User: Which surface does this 78-residue minibinder cover on its target, an ABC transporter related protein from Bacillaceae?

Target: MLFNNVNIEIDQNSIVRLYGKNGSGKTTLLKIIANIIDDPHLSYELWFFGEKLSFADIRKRRVFVGDSPVFYEELTMEQNIQFYNLLFHYGPVFSKQVYEYCKKFDVDAYKNEQVKNLSLGTRQKIFLSINLSIPSELVLLDEPFNSLDTSSRKVLSDIITQSKQKTFVIVSHEKEASLSFTHELNSENWQLKSLNNTNGGVGE

Starting binder: PDFLNIYLGPRIQIKILLELMAEVVRANAAKGGGPESFPPKTRELLKKATKIQRERSKKFGSKEIDDMLDELEDYLNQ

A model of the two together, with the target as the first chain:
Amino acid sequence: MLFNNVNIEIDQNSIVRLYGKNGSGKTTLLKIIANIIDDPHLSYELWFFGEKLSFADIRKRRVFVGDSPVFYEELTMEQNIQFYNLLFHYGPVFSKQVYEYCKKFDVDAYKNEQVKNLSLGTRQKIFLSINLSIPSELVLLDEPFNSLDTSSRKVLSDIITQSKQKTFVIVSHEKEASLSFTHELNSENWQLKSLNNTNGGVGE
Amino acid sequence: PDFLNIYLGPRIQIKILLELMAEVVRANAAKGGGPESFPPKTRELLKKATKIQRERSKKFGSKEIDDMLDELEDYLNQ
């Protein structure tokens, strides 16, 4: 069992780095929070932002991004964006935001290219652009930096930092230099540590 | 929008996407609409996505998935 008597409290608008050895339960925790795992051998209670929300309510307020992009590879970039917008009813603001992020990642020119013809790095940038544009309060990212070059890591870090109304939990093996995390969560003891960068001190 | 943004395995992903697609066409049918009542780009996109899912179902399909594909194809190709 990966978890035994674990209690974790994450403040609203935090940018949490979840780190630790492989197999320590990092991805499993993200999937539990995202209500993706329905394993009868796990017992847990979840409180979000001071409330015990139903799983249906939290699904409407959170996004989970795994470590591999998921597309209809036979469709173009534009067709994938419009298809997800159709299925989930996000509206025209969603599409506009997706293209703004794609422009920051310098991948907006691939609009009419089939996804199967794109590099893995390009697919990941588009996938992040889509998912970061979904209206949400909680964003769960599993190794989002791995496929990105240095310039794109900075773009992602800037998007995360500028998303003032969102809470992030990011599995990241290496500490991304361009992103100022507010907290760290070590998967070996499940203790949340504040990284107070203001005035250089640990607050009480 | 419950499980789409992670990989749960090909069979589960196909089923979730098909149920979402079926919900779209059933809602339109409930309003008395045929496939021509969708905007042309929407109808074309649904038809393309259904064809892609049929090809994926050859590797990961089930009777339930095939029945959902039949429902979508019957509606969209009227």

Advisor: It covers a largely hydrophobic patch formed by the target's helical F83, L86, L87 and F88 and a loop carrying Y72, E74 and L75. Two binder helices lie across it, while the binder's N-terminal loop reaches target I36, R59 and F64. All structures and binding effects here are computed, not measured. Each mutant is built on and compared with the baseline, the best design so far.

User: What does I6→Q do? In the binder's loop, I6 rests against target I36 and F64.

Advisor: Computed binding goes up, and this mutant becomes the baseline. The binder shifts, with Q6 hydrogen-bonding to target D67 and touching S68, while binder D2 gains a salt bridge to target R62. An amide probably suits this polar stretch of the target, where isoleucine's side chain cannot form hydrogen bonds.

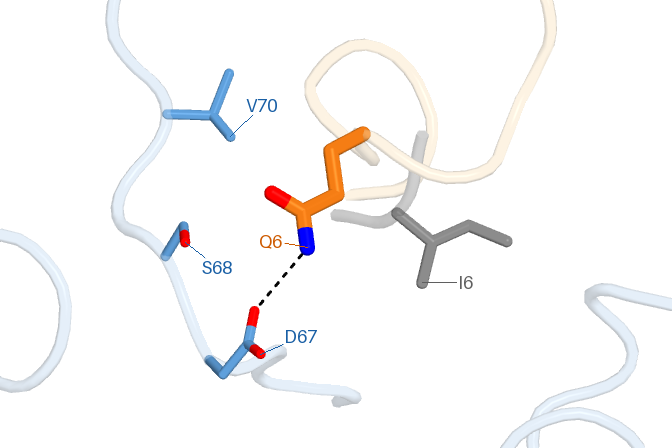
I6→Q beside target D67, S68 and V70, with the old binder laid onto the new pose, the old side chain gray, the new one orange and target residues blue. The close-ups each come from a single predicted structure, whose polar contacts are dashed; a bond that most other predictions lack is treated as absent in the text.

User: Binder R56, in helix 2, lies against target Y72. What about R56→K?

Advisor: It is predicted to be strongly deleterious. The pose moves, lysine only grazes target E74, and the salt bridge from binder D2 disappears. Since the charge is unchanged, the likely loss is arginine's flat guanidinium group, which packs well against aromatic rings.

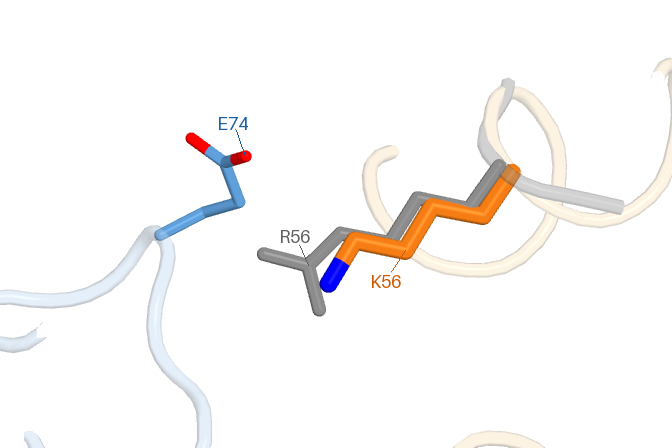
R56→K near target E74, with the old binder laid onto the new pose.

User: And I52→S? This helix 2 isoleucine touches target Y72, E74 and L75.

Advisor: Computed binding drops sharply. The binder cannot be placed reliably, so its new contacts are unknown. Serine is probably too small and polar to cover the surface that isoleucine buries.

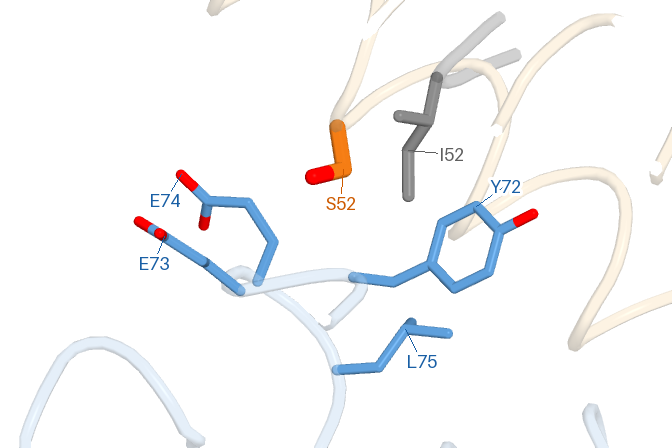
I52→S with target Y72, E73, E74 and L75.

User: In binder helix 1, V24 contacts target L87. How does V24→P fare?

Advisor: Computed binding goes down. Proline makes no lasting target contact, and binder L45 loses target L75. Lacking a backbone amide hydrogen, proline may distort the helix as well as giving up valine's packing.

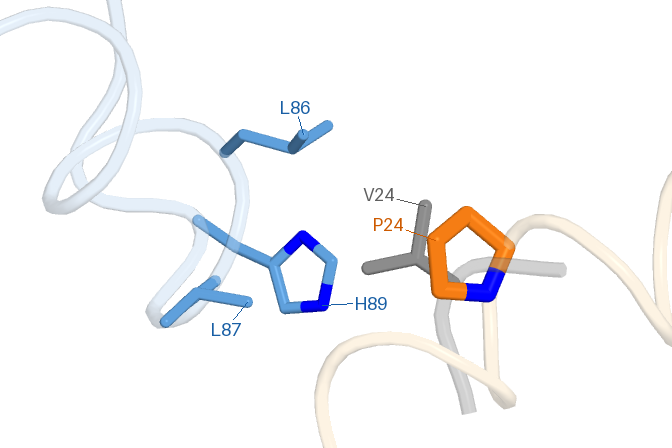
V24→P near target L86, L87 and H89.

User: What if I52→F puts a larger side chain against target Y72, E74 and L75?

Advisor: The prediction is strongly deleterious, with no dependable bound arrangement. Taken with serine, this suggests that the site selects for size and shape, and that a rigid ring overfills it.

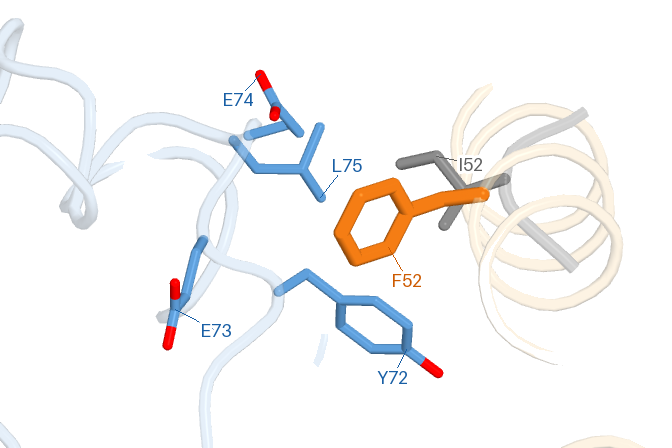
I52→F with target Y72, E73, E74 and L75.

User: Binder Q6 hydrogen-bonds to target D67 and touches S68. What happens with Q6→R?

Advisor: Computed binding falls. Arginine lies along target S68 and V70 without bonding to D67, and binder Y7 loses target F64. Glutamine's length and hydrogen-bonding geometry seem to matter more than a charge complementary to the aspartate.

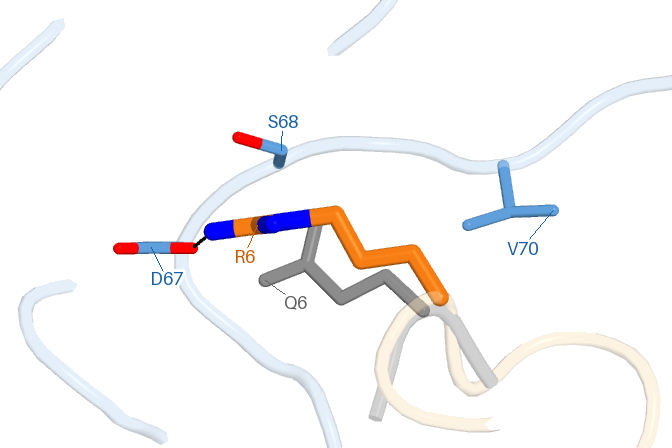
Q6→R beside target D67, S68 and V70.

User: How about R56→M, replacing the binder arginine that rests on target Y72?

Advisor: Computed binding goes down steeply, and the binder's placement becomes uncertain. Neither lysine's charge nor methionine's long nonpolar chain stands in for arginine, which again points to the guanidinium group.

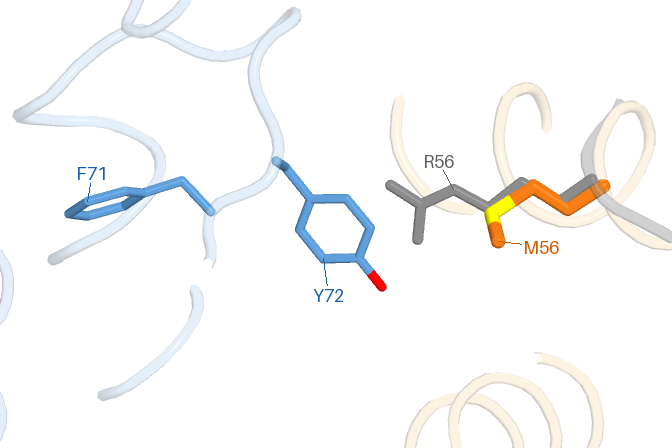
R56→M near target F71 and Y72, with the mutant laid onto the baseline pose.

User: What about L17→R/M21→G/T42→F? In helix 1, L17 touches target Y72 and F83, and M21 touches F83. In helix 2, T42 meets target L86.

Advisor: Together they are predicted to be highly deleterious, and no reliable pose emerges. Burying a charge, removing methionine's packing or adding a bulky ring could each be responsible, but their effects cannot be separated.

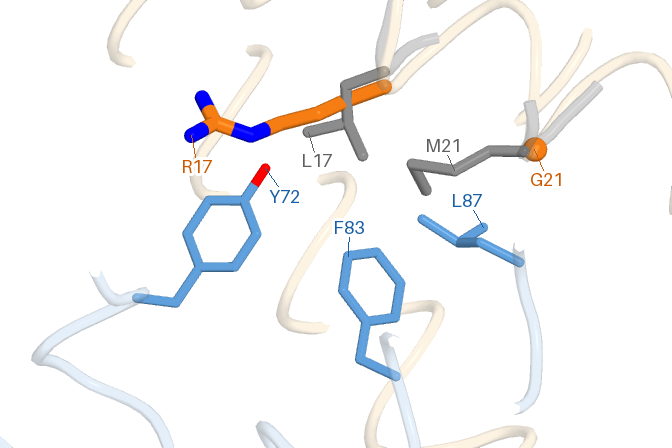
L17→R/M21→G near target Y72, F83 and L87, with the mutant laid onto the baseline pose.

User: And L17→T alone, at that same contact with target Y72 and F83?

Advisor: Computed binding goes up substantially, making this the baseline. Threonine still touches both rings and adds a hydrogen bond to Y72, while binder Q53 loses its own bond to that tyrosine. Binder Q6 also gains contact with target G66 and a bond to the D67 backbone. A compact side chain offering both a methyl and a hydroxyl probably suits this partly polar, aromatic site.

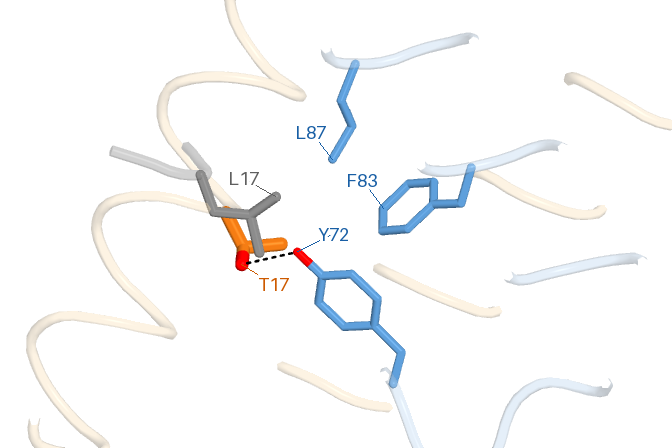
L17→T with target Y72, F83 and L87.

User: In this baseline, binder F3 touches target R59, L4 touches target Y72, and L20 in helix 1 meets target L87 and F88. What does F3→D/L4→K/L20→F do?

Advisor: It brings a large fall in computed binding. F20 keeps leucine's partners, but D3 and K4 find no stable contact, the pose shifts, and binder Q6 loses its bonds to target D67. Charging two hydrophobic loop positions may release the loop, though the larger ring at position 20 could also contribute.

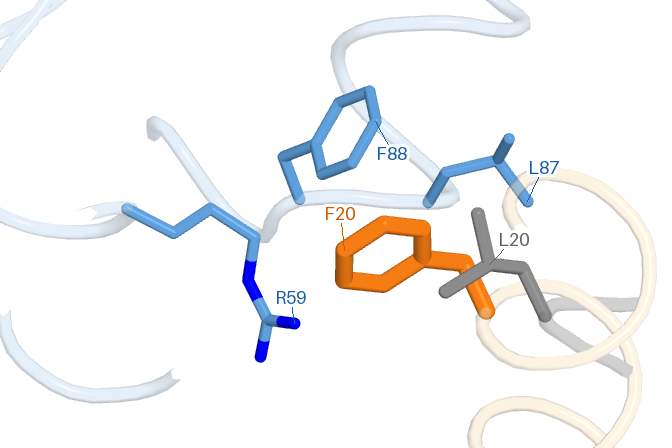
L20→F with target R59, L87 and F88.

User: What about T42→D, where the binder leans on target L86?

Advisor: It is predicted to be neutral, so the baseline keeps threonine. Aspartate retains the L86 contact and hydrogen-bonds to target Q82. The cost of drawing a carboxylate partly out of water may offset that bond.

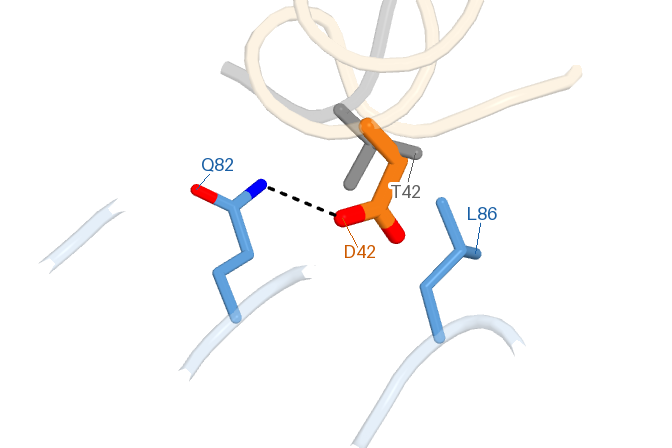
T42→D beside target Q82 and L86.

User: How does P1→R/L20→V/M21→F fare? Binder P1 just brushes target F88, L20 sits against target L87 and F88, and M21 against target F83.

Advisor: Computed binding is far lower, with no trustworthy pose to inspect. Shortening one helix 1 side chain while enlarging its neighbour may spoil the fit to the target helix, but the terminal arginine's part is unknown.

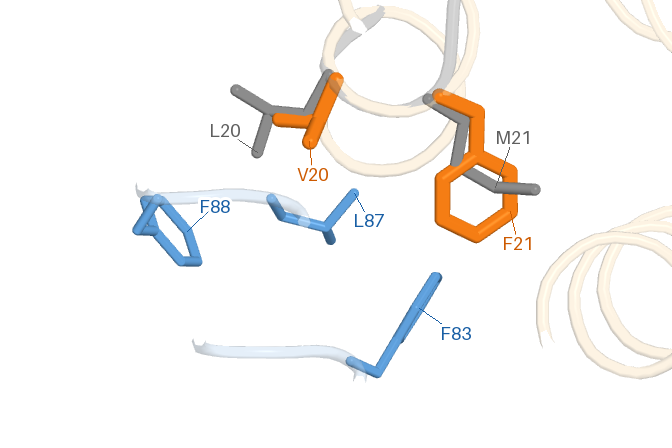
L20→V/M21→F near target F83, L87 and F88, with the mutant laid onto the baseline pose.

User: And L4→I, where the binder's loop touches target Y72?

Advisor: Computed binding is essentially unchanged, and leucine stays. Isoleucine makes only glancing contact with target V70, Y72 and F88. The loop can apparently accommodate different branching when size and hydrophobicity are preserved.

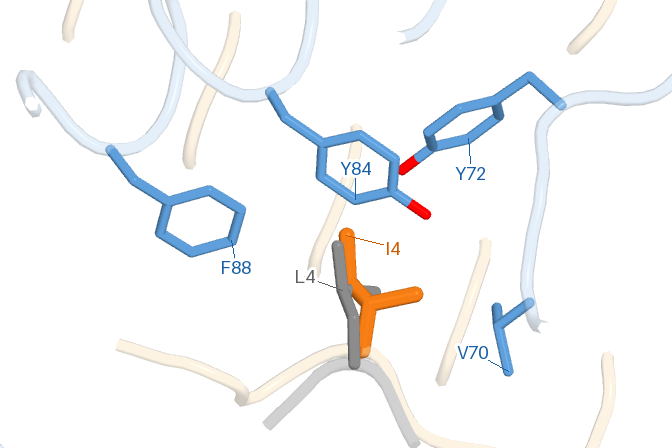
L4→I among target V70, Y72, Y84 and F88.

User: Its neighbour N5 rests on target I36. What does N5→I do?

Advisor: This substitution is predicted to be deleterious. Isoleucine finds no consistent partner, the binder moves, and its Q6 loses the bonds to target D67. Asparagine may permit a loop shape that a beta-branched residue resists.

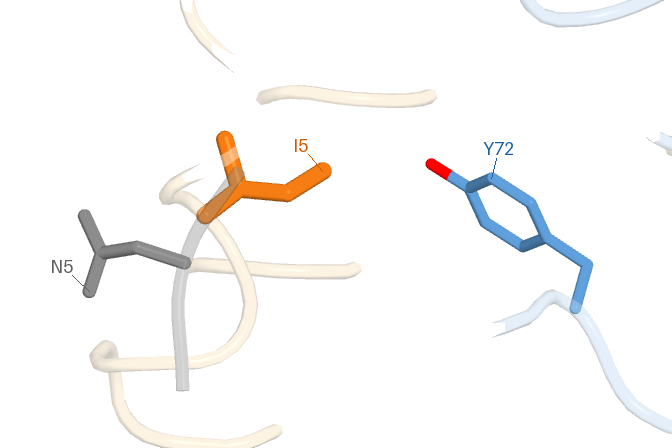
N5→I with target Y72, the old binder laid onto the new pose.

User: Binder T17 touches target Y72 and F83 and hydrogen-bonds to Y72. What about T17→Y?

Advisor: Computed binding goes down markedly. Tyrosine touches both rings and reaches target L87, but the Y72 bond is gone, as is one between binder K48 and target Q79. Its hydroxyl probably sits too far out to replace threonine's, and the extra packing does not compensate.

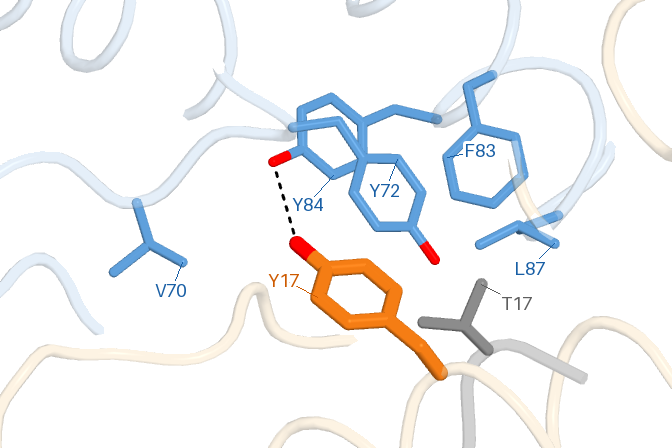
T17→Y among target V70, Y72, F83, Y84 and L87.

User: What happens with D2→Y/T42→D/A49→V? Binder D2 now touches target F88, T42 touches target L86, and A49 in helix 2 touches target F83.

Advisor: The combination is predicted to be beneficial, and all three substitutions enter the baseline. Y2 lies against target R59, D42 stays on target L86, and V49 spans target Y72 and F83. Binder Y7 also gains a hydrogen bond to target D142. Because T42→D alone is neutral, the gain plausibly involves packing by tyrosine or valine, though neither is isolated.

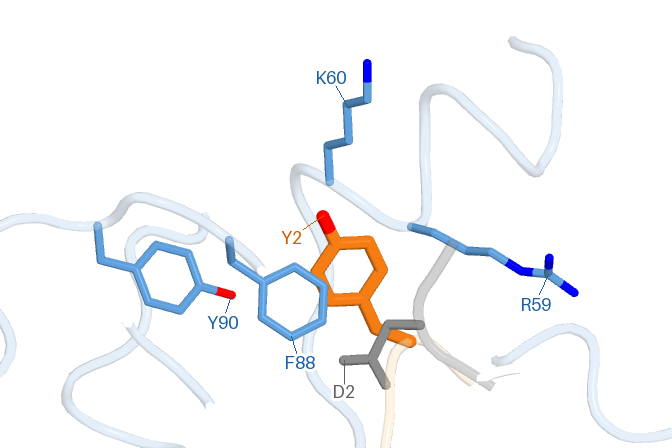
D2→Y near target R59, K60, F88 and Y90.

User: And N5→M/Q13→W/K48→N? Binder N5 now contacts target F64, Q13 in helix 1 skims target V70 and Y72, and K48 in helix 2 lies on target L75.

Advisor: Computed binding declines. Tryptophan settles against V70 and Y72, but methionine has no steady partner and asparagine scarcely reaches target L75 and Q79. The pose shifts, and binder Y2 and F3 lose contacts. Those losses may outweigh the new packing, with no single substitution clearly responsible.

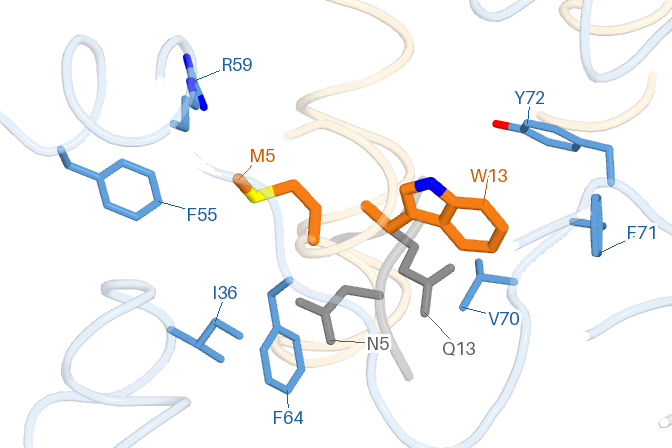
N5→M/Q13→W with target residues including I36, F64, V70 and Y72.

User: In the binder's loop, Y7 touches target K31, I36 and F64 and hydrogen-bonds to D142. What does Y7→V do?

Advisor: The predicted effect is severely deleterious. Valine keeps K31 and I36 but reaches neither F64 nor D142, and binder F3, L4 and Q6 also lose contacts. Tyrosine's long ring and hydroxyl probably anchor the loop as a whole.

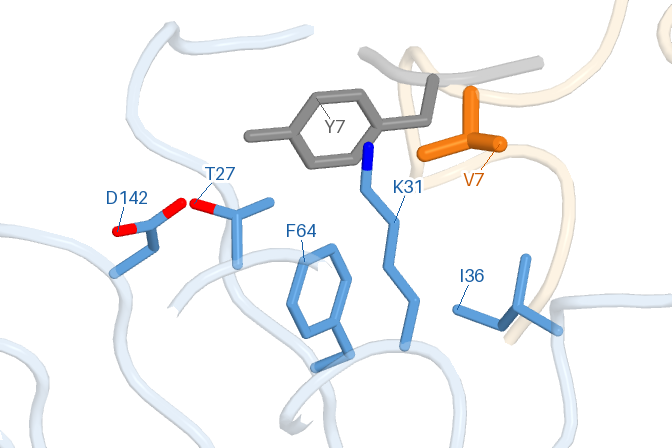
Y7→V among target T27, K31, I36, F64 and D142.

User: Which design ranks highest overall?

Advisor: The one carrying D2→Y/I6→Q/L17→T/T42→D/A49→V. Its computed binding is far above that of the starting binder, and its interface is confidently predicted.

Its sequence: PYFLNQYLGPRIQIKITLELMAEVVRANAAKGGGPESFPPKDRELLKKVTKIQRERSKKFGSKEIDDMLDELEDYLNQ

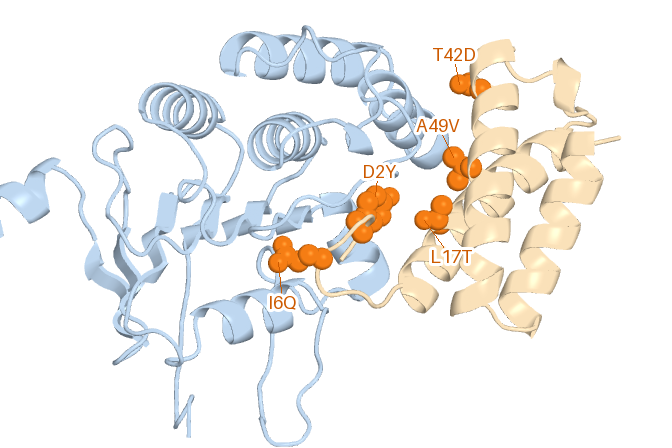
The whole complex, with the target pale blue, the binder pale orange and side chains that differ from the start as orange spheres.

User: What does this target want from a binder?

Advisor: The predictions favor closely fitted side chains around target Y72 and F83. On the binder, that means a small hydrogen-bonding threonine at 17, a branched aliphatic isoleucine at 52, and arginine at 56, which in the best design also forms a salt bridge with target E74. Binder L20, M21, V24, L45, L46 and V49 supply nonpolar cover for the target's helical patch.

In the binder's loop, they favor glutamine at 6 for bonds to target D67, tyrosine at 7 to reach target F64 and D142, asparagine at 5, and probably hydrophobic residues at 3 and 4. Binder Y2 and V49 have support only in combination, while position 42 accepts threonine or aspartate.

They argue against proline at 24, serine or phenylalanine at 52, lysine or methionine at 56, a bulky ring at 17 and a short side chain at 7. Across these sites, matching shape and hydrogen-bond geometry appears to count for more than simply adding bulk or charge.